# Designing a minibinder for endoribonuclease YbeY

Target, YbeY from Rhodobacterales: MPDSADAPEEVPEFVDIVLEDDRWEDADLPAMAERAARAVGEWLGLDAFQVVVMGCDDARIAALNAEFRGKPKPTNVLSWPAVEFEAREPGAHPEPPGAEELGDIAISYDTCLREAEAQGKPFADHATHLLVHAMLHLAGYDHIDDEDAETMEDAERSILGKLGIPDPYLEHET

Starting binder, 68 residues: NFDPFSSLFELIMLIRKLIRFFRSKGMEEEAEKYERLSEKAKKANKEERKEIYRELMEVFEKYNLKPL

Predicted starting complex, target first:
Amino acid sequence: MPDSADAPEEVPEFVDIVLEDDRWEDADLPAMAERAARAVGEWLGLDAFQVVVMGCDDARIAALNAEFRGKPKPTNVLSWPAVEFEAREPGAHPEPPGAEELGDIAISYDTCLREAEAQGKPFADHATHLLVHAMLHLAGYDHIDDEDAETMEDAERSILGKLGIPDPYLEHET
Amino acid sequence: NFDPFSSLFELIMLIRKLIRFFRSKGMEEEAEKYERLSEKAKKANKEERKEIYRELMEVFEKYNLKPL
């Protein structure tokens, strides 16, 4: 946050995009992530925030997963919150972050595609859901307890609904 | 293939960490320097990114910060 008033140039309000797989360019990850970030920010009541989103493939995200999580295997998303979160009552919403920067996200095209196909969802809808999910993690949501999972899923439904994306939890309660 | 000195994503993560650190200390001029460096890194070739990485590591050491 700059010392000078109204200095939007030095702190982006949106997403920094790193494209490491051309398929993410074809899917227009920059626009997808910007829409997700705007919807999440509005839902959280944040005036502005910044997040980094890197679009990659399975090999790349497996390497990151190995380096940062000790698990040398692909996954759909990885997130690195900028701040540490304090414990809360189960099912409680986290307090909105005080910092403008939420953290960093990596998302795998290959895993996203396989999951979308397996679930019968458009790729863009599934990828957007994963981005919203990851951004909520950066804001302190988790799904370890059933109550926390329900709170996070409700937030996801609300945010995705404003984006015109069908409720990912409705039909199967799975 | 794997090259932590040339990977743009990790470089951006490091730069963003420094920006957050300097802003938390009220050091806006330093934070702005690294905002500009972030933009430079996005346009840099592989060798330029390695140079940026080496310089960042010196800054992390100077302020006793842990990298990624």

The site on YbeY centered on strands carrying the hydrophobic Val18, Val52, Met54, Trp80 and Ala106, along with Asp16 and Asp104. Helical residues Arg60, Leu64, Glu67 and Phe68 bordered it, as did loop residues Glu20 and Glu101. All structures and binding effects here were computed, with no experimental measurements involved. Each round was compared with the best design up to that point, called the parent sequence.

## The charged borders of the site

Round 1 combined Glu10Lys/Arg23Tyr/Glu32Asp/Glu35Ala. Binder Glu10 had formed a salt bridge with target Arg60, despite lying near the acidic Glu20 and Glu67. Binder Arg23 had grazed target Glu101, Glu35 had sat near that same acid, and Glu32 had lacked a lasting contact. The variant ranked worse and could not be placed reliably on the target. Putting lysine opposite Arg60 may have hurt, but no substitution was tested separately.

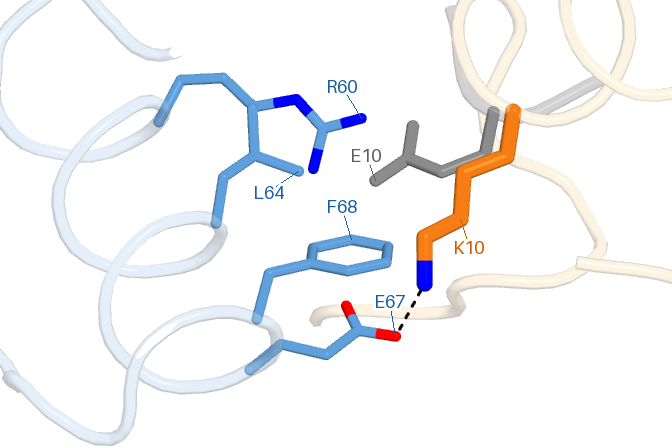
Glu10Lys near target Arg60, Leu64, Glu67 and Phe68, with the old side chain in gray, the new one in orange and target residues in blue. Throughout, dashed lines are the polar contacts of just the one model drawn; a bond that most other predictions lack is treated as absent in the text.

Round 2 tried Glu28Ile in the binder's second helix, where the glutamate had no regular partner on YbeY. The ranking was essentially unchanged, and the parent sequence stayed. Isoleucine found no partner either, suggesting that this position had little bearing on the interface.

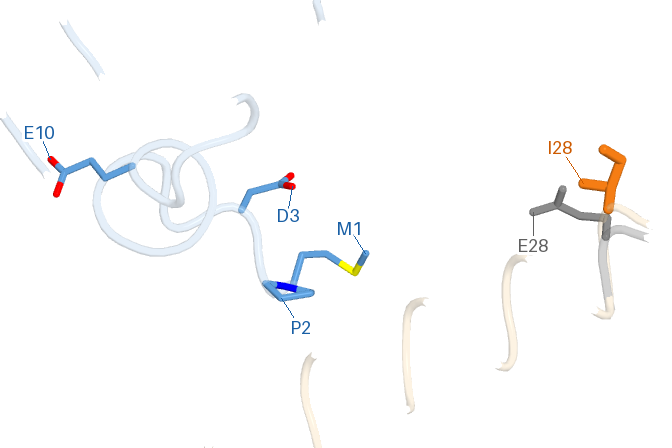
Glu28Ile with target Met1, Pro2, Asp3 and Glu10.

Round 3 made Arg16Gly in the first helix. The arginine had paired with target Asp16 and Glu101 while resting against Gln50 and Val52. The modelled interaction got weaker, and no dependable binding pose emerged. Glycine offers neither charge nor side-chain packing and tends to loosen helices, any of which could have contributed.

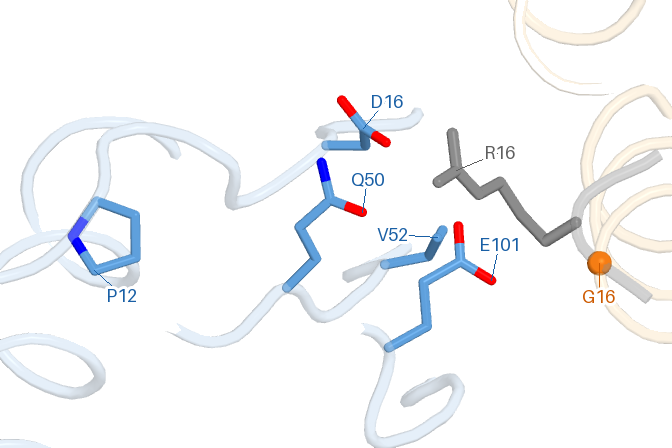
Arg16Gly with target Asp16, Gln50, Val52 and Glu101.

Round 4 introduced Ser7Tyr in the loop before the first helix, where serine had hydrogen-bonded to target Arg60. This gave a predicted gain, and the variant became the parent sequence. Tyrosine lay against Arg60, and its broad ring probably covered more of the arginine than a small hydroxyl could.

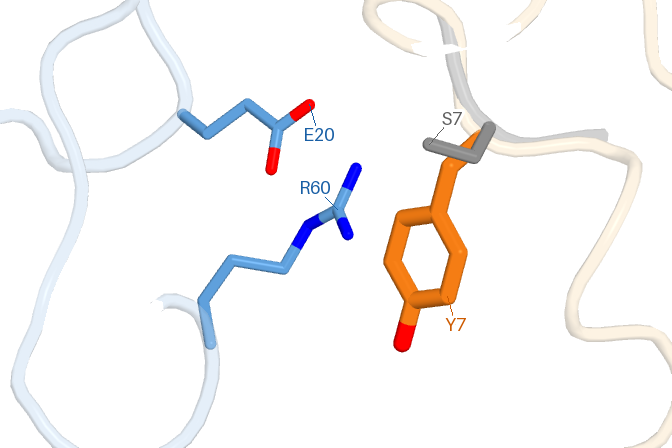
Ser7Tyr beside target Glu20 and Arg60.

Round 5 reversed a charge with Glu35Arg, at the second-helix glutamate that had been close to target Glu101. It ranked worse. Arg35 formed no persistent contact, and binder Arg20 stopped resting against Glu101. Removing an apparent repulsion was evidently not enough, perhaps because the added charge disturbed nearby arginines.

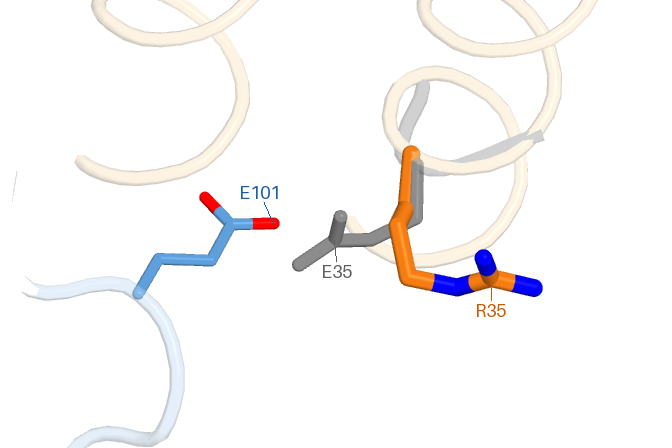
Glu35Arg and target Glu101, with the old binder laid onto the new pose.

## The first helix and its neighbors

Round 6 tested Leu14Asn, at a first-helix residue with no consistent contact to YbeY. A large predicted loss followed. Asparagine did not engage the target either, so the contacts offered no explanation. Leucine may have supported the binder's own fold, a job poorly suited to a small polar side chain.

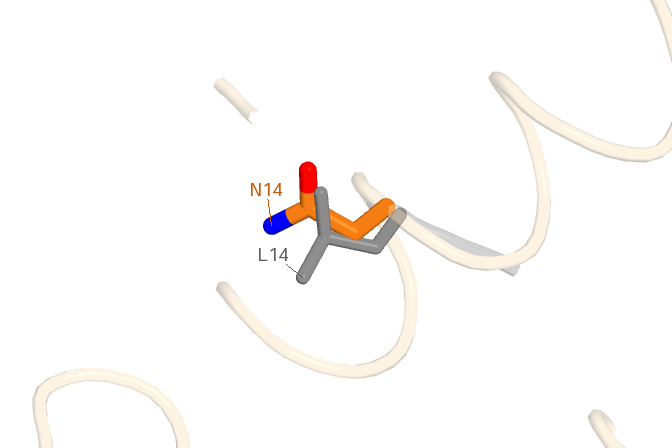
Leu14Asn, with no target residue close enough to be drawn.

Round 7 brought together Tyr7Asn/Arg16Ala/Glu35Asp/Lys42Arg. In the parent sequence, Tyr7 had leaned on target Arg60, Arg16 had touched Val52 and paired with Glu101, Glu35 had been near Glu101, and Lys42 had paired with Asp16. The variant ranked far worse, with its placement left uncertain. Losing the ring at 7 and the charge at 16 would fit the earlier rounds, although their shares could not be separated.

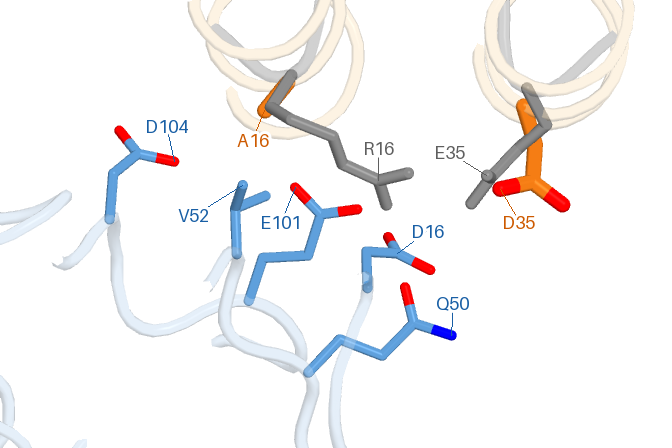
Arg16Ala and Glu35Asp with target Asp16, Gln50, Val52, Glu101 and Asp104.

Round 8 repeated Arg16Gly, now with Tyr7 present, replacing the arginine that had reached target Val52 and Glu101. The modelled interaction got much weaker. Gly16 only brushed Glu101, and binder Glu35 no longer lay near that residue. Whatever Tyr7 added apparently could not replace a long, positive side chain here.

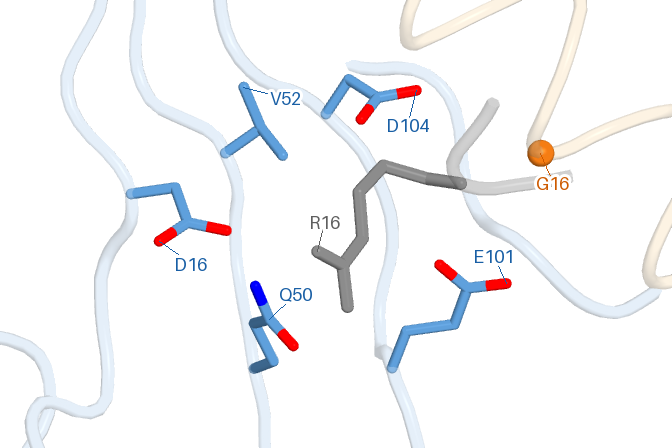
Arg16Gly with target Asp16, Gln50, Val52, Glu101 and Asp104.

Round 9 made Met13Lys, where methionine had nestled against target Trp80 and Asp104. The predicted loss was large, and the binder had no trustworthy pose. Although lysine might seem a match for Asp104, the position probably needed nonpolar packing against Trp80, where burying a charge would be costly.

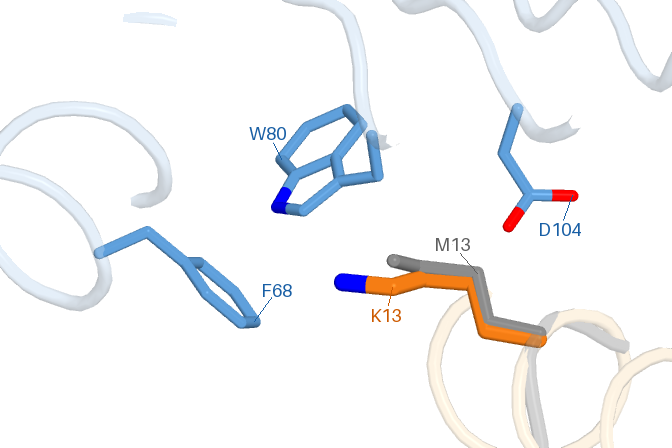
Met13Lys laid onto the earlier design's pose, with target Phe68, Trp80 and Asp104.

## Around target Asp16, Val18 and Trp80

Round 10 combined Ile12Leu/Glu35Arg/Ser38Lys/Lys43Val. Binder Ile12 had contacted target Val52, Glu35 had been near Glu101, Ser38 had just reached Asp16, and Lys43 had had no stable partner. The modelled interaction got stronger, and all four substitutions entered the parent sequence.

Leu12 kept the Val52 contact, Lys38 formed salt bridges with target Asp16 and Glu101, and Arg35 and Val43 made no lasting contacts. Elsewhere, binder Phe9 reached Ile105, Arg16 gained packing and a backbone hydrogen bond with Gly103, and Arg20 lost its salt bridge to Glu101. A lysine between two acids was a plausible source of the gain, but it was never isolated. Glu35Arg had ranked worse alone, so it may simply have been carried along.

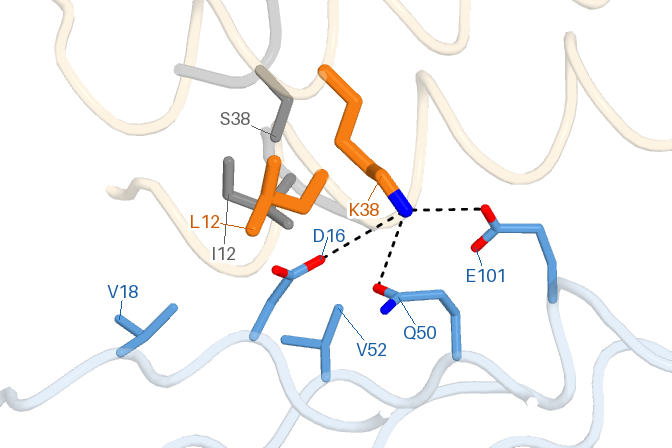
Ile12Leu and Ser38Lys with target Asp16, Val18, Gln50, Val52 and Glu101.

Round 11 tried Met13Gly. By then, the methionine had been touching target Phe68 as well as Trp80 and Asp104. This variant ranked far worse, and the prediction could not settle on a pose. With both lysine and glycine faring badly, the likely requirement was nonpolar bulk against the aromatic rings.

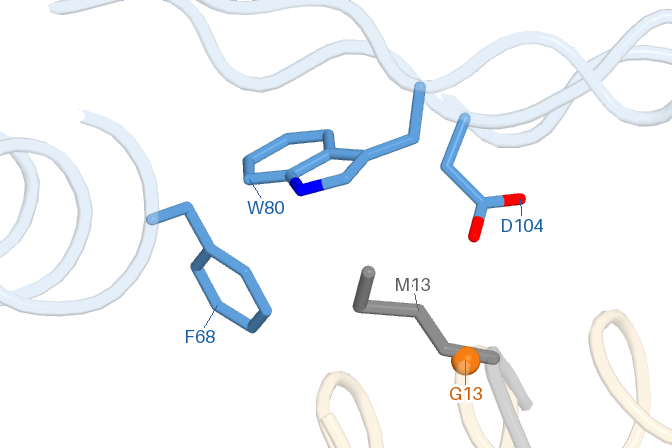
Met13Gly with target Phe68, Trp80 and Asp104.

Round 12 made Lys42Asn in the second helix, where lysine had lain along target Asp16 and formed a salt bridge with it. The result was a predicted loss. Asn42 still hydrogen-bonded to Asp16, and binder Glu39 was no longer close to that acid, but a short neutral amide seemed a poor substitute for the charge pair.

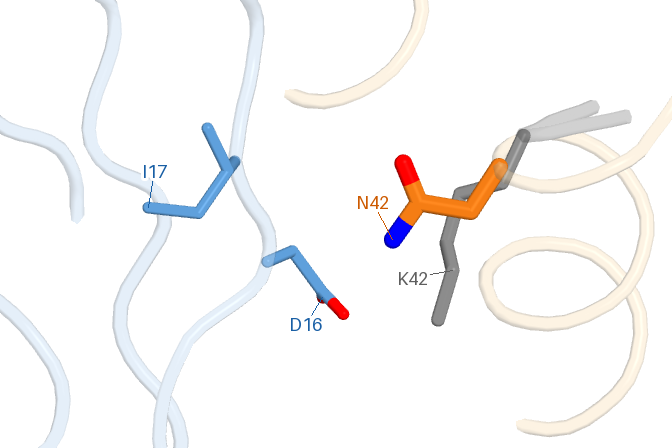
Lys42Asn beside target Asp16 and Ile17.

Round 13 tested Leu8Asn at the start of the first helix, where leucine had sat against target Val18. The modelled interaction weakened sharply. Asn8 held no regular contact, and binder Arg16 lost its hydrogen bond to the Gly103 backbone. Removing this hydrophobic contact may have changed how the whole helix was seated.

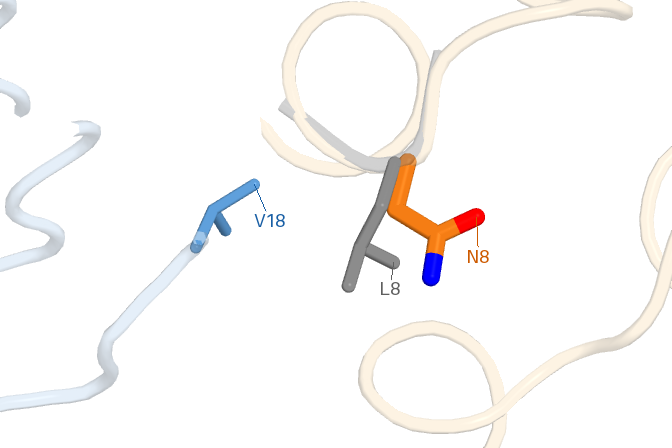
Leu8Asn beside target Val18.

Round 14 joined Phe2Tyr/Met13Asn/Arg16Asn/Lys42Asn. Binder Phe2 had not consistently touched YbeY, whereas Met13 had met target Phe68, Trp80 and Asp104, and Lys42 had paired with Asp16. Arg16 had bridged Glu101 and Asp104, touched Ala82 and hydrogen-bonded to Gly103. The combination ranked far worse and lacked a credible pose. Positions 13, 16 and 42 had each been sensitive alone, so several losses probably added up.

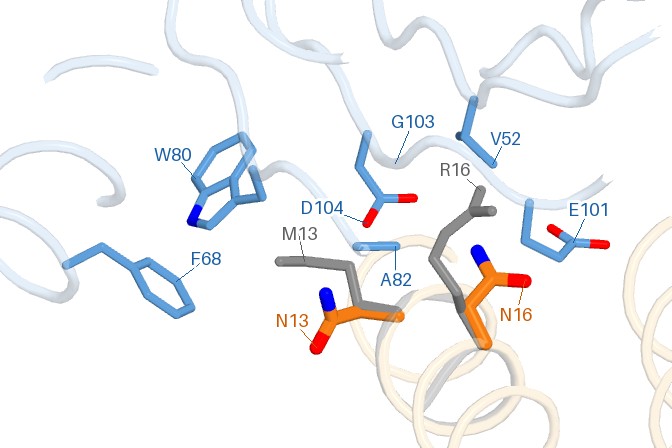
Arg16Asn and Met13Asn laid onto the earlier design's pose, with target Val52, Phe68, Trp80, Ala82, Glu101, Gly103 and Asp104.

## The binder's N-terminal loop and first turn

Round 15 introduced Ser6Val at a loop residue without an enduring target contact. It ranked better and was carried into the parent sequence. Valine had no such contact either, leaving the gain unexplained by the interface. Its branched side chain might have steadied the loop leading into Tyr7.

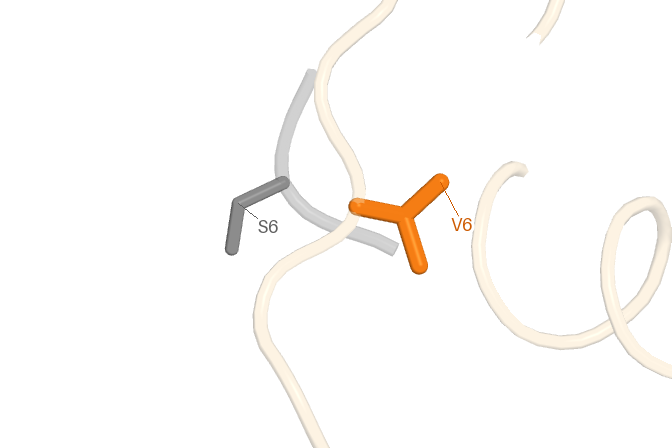
Ser6Val, with no target residue near enough to be shown.

Round 16 combined Phe9Lys/Glu10Asp/Arg23Asp/Lys42Tyr. Binder Phe9 had been surrounded by target Val52, Met54, Leu64, Trp80, Asp104, Ile105 and Ala106. Glu10 had paired with Arg60, Arg23 had skimmed Glu100 and Glu101, and Lys42 had paired with Asp16. There was a large predicted loss, and no reliable complex was obtained. A lysine in that mostly hydrophobic pocket was a likely cause, though the other substitutions may also have contributed.

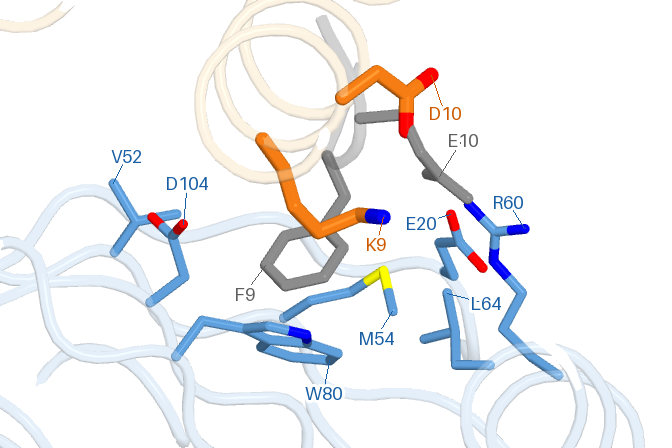
Phe9Lys and Glu10Asp with target Glu20, Val52, Met54, Arg60, Leu64, Trp80 and Asp104.

## The resulting interface

The best design overall came from round 15 and carried Ser6Val/Ser7Tyr/Ile12Leu/Glu35Arg/Ser38Lys/Lys43Val. It ranked far better than the start, with a confidently predicted interface.

Final sequence: NFDPFVYLFELLMLIRKLIRFFRSKGMEEEAEKYRRLKEKAKVANKEERKEIYRELMEVFEKYNLKPL

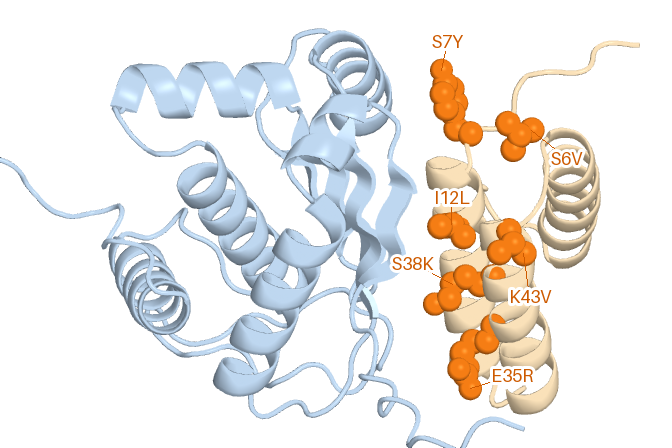
The final complex, with the target in pale blue, the binder in pale orange and side chains that differ from the start as orange spheres.

The predictions favored a hydrophobic face on the binder's first helix: Leu8 on target Val18, Phe9 in the pocket around Met54 and Trp80, Leu12 on Val52, and Met13 against Phe68 and Trp80. Single substitutions supported this at positions 8 and 13, while the case for Phe9 and Leu12 rested mainly on their contacts.

Around that face, the models favored long, positive side chains that reached target acids: Arg16 for Glu101 and Asp104, Lys42 for Asp16, and possibly Lys38 for Asp16 and Glu101. Target Arg60 suited the aromatic Tyr7, which also touched Glu20 in the final design, and it kept a salt bridge with binder Glu10.

The predictions argued against polar residues at binder positions 8 and 13, glycine at 13 or 16, and giving up the charge at 42. They also favored keeping Leu14 and adopting Val6, so a position without target contacts could not be assumed to be free to change.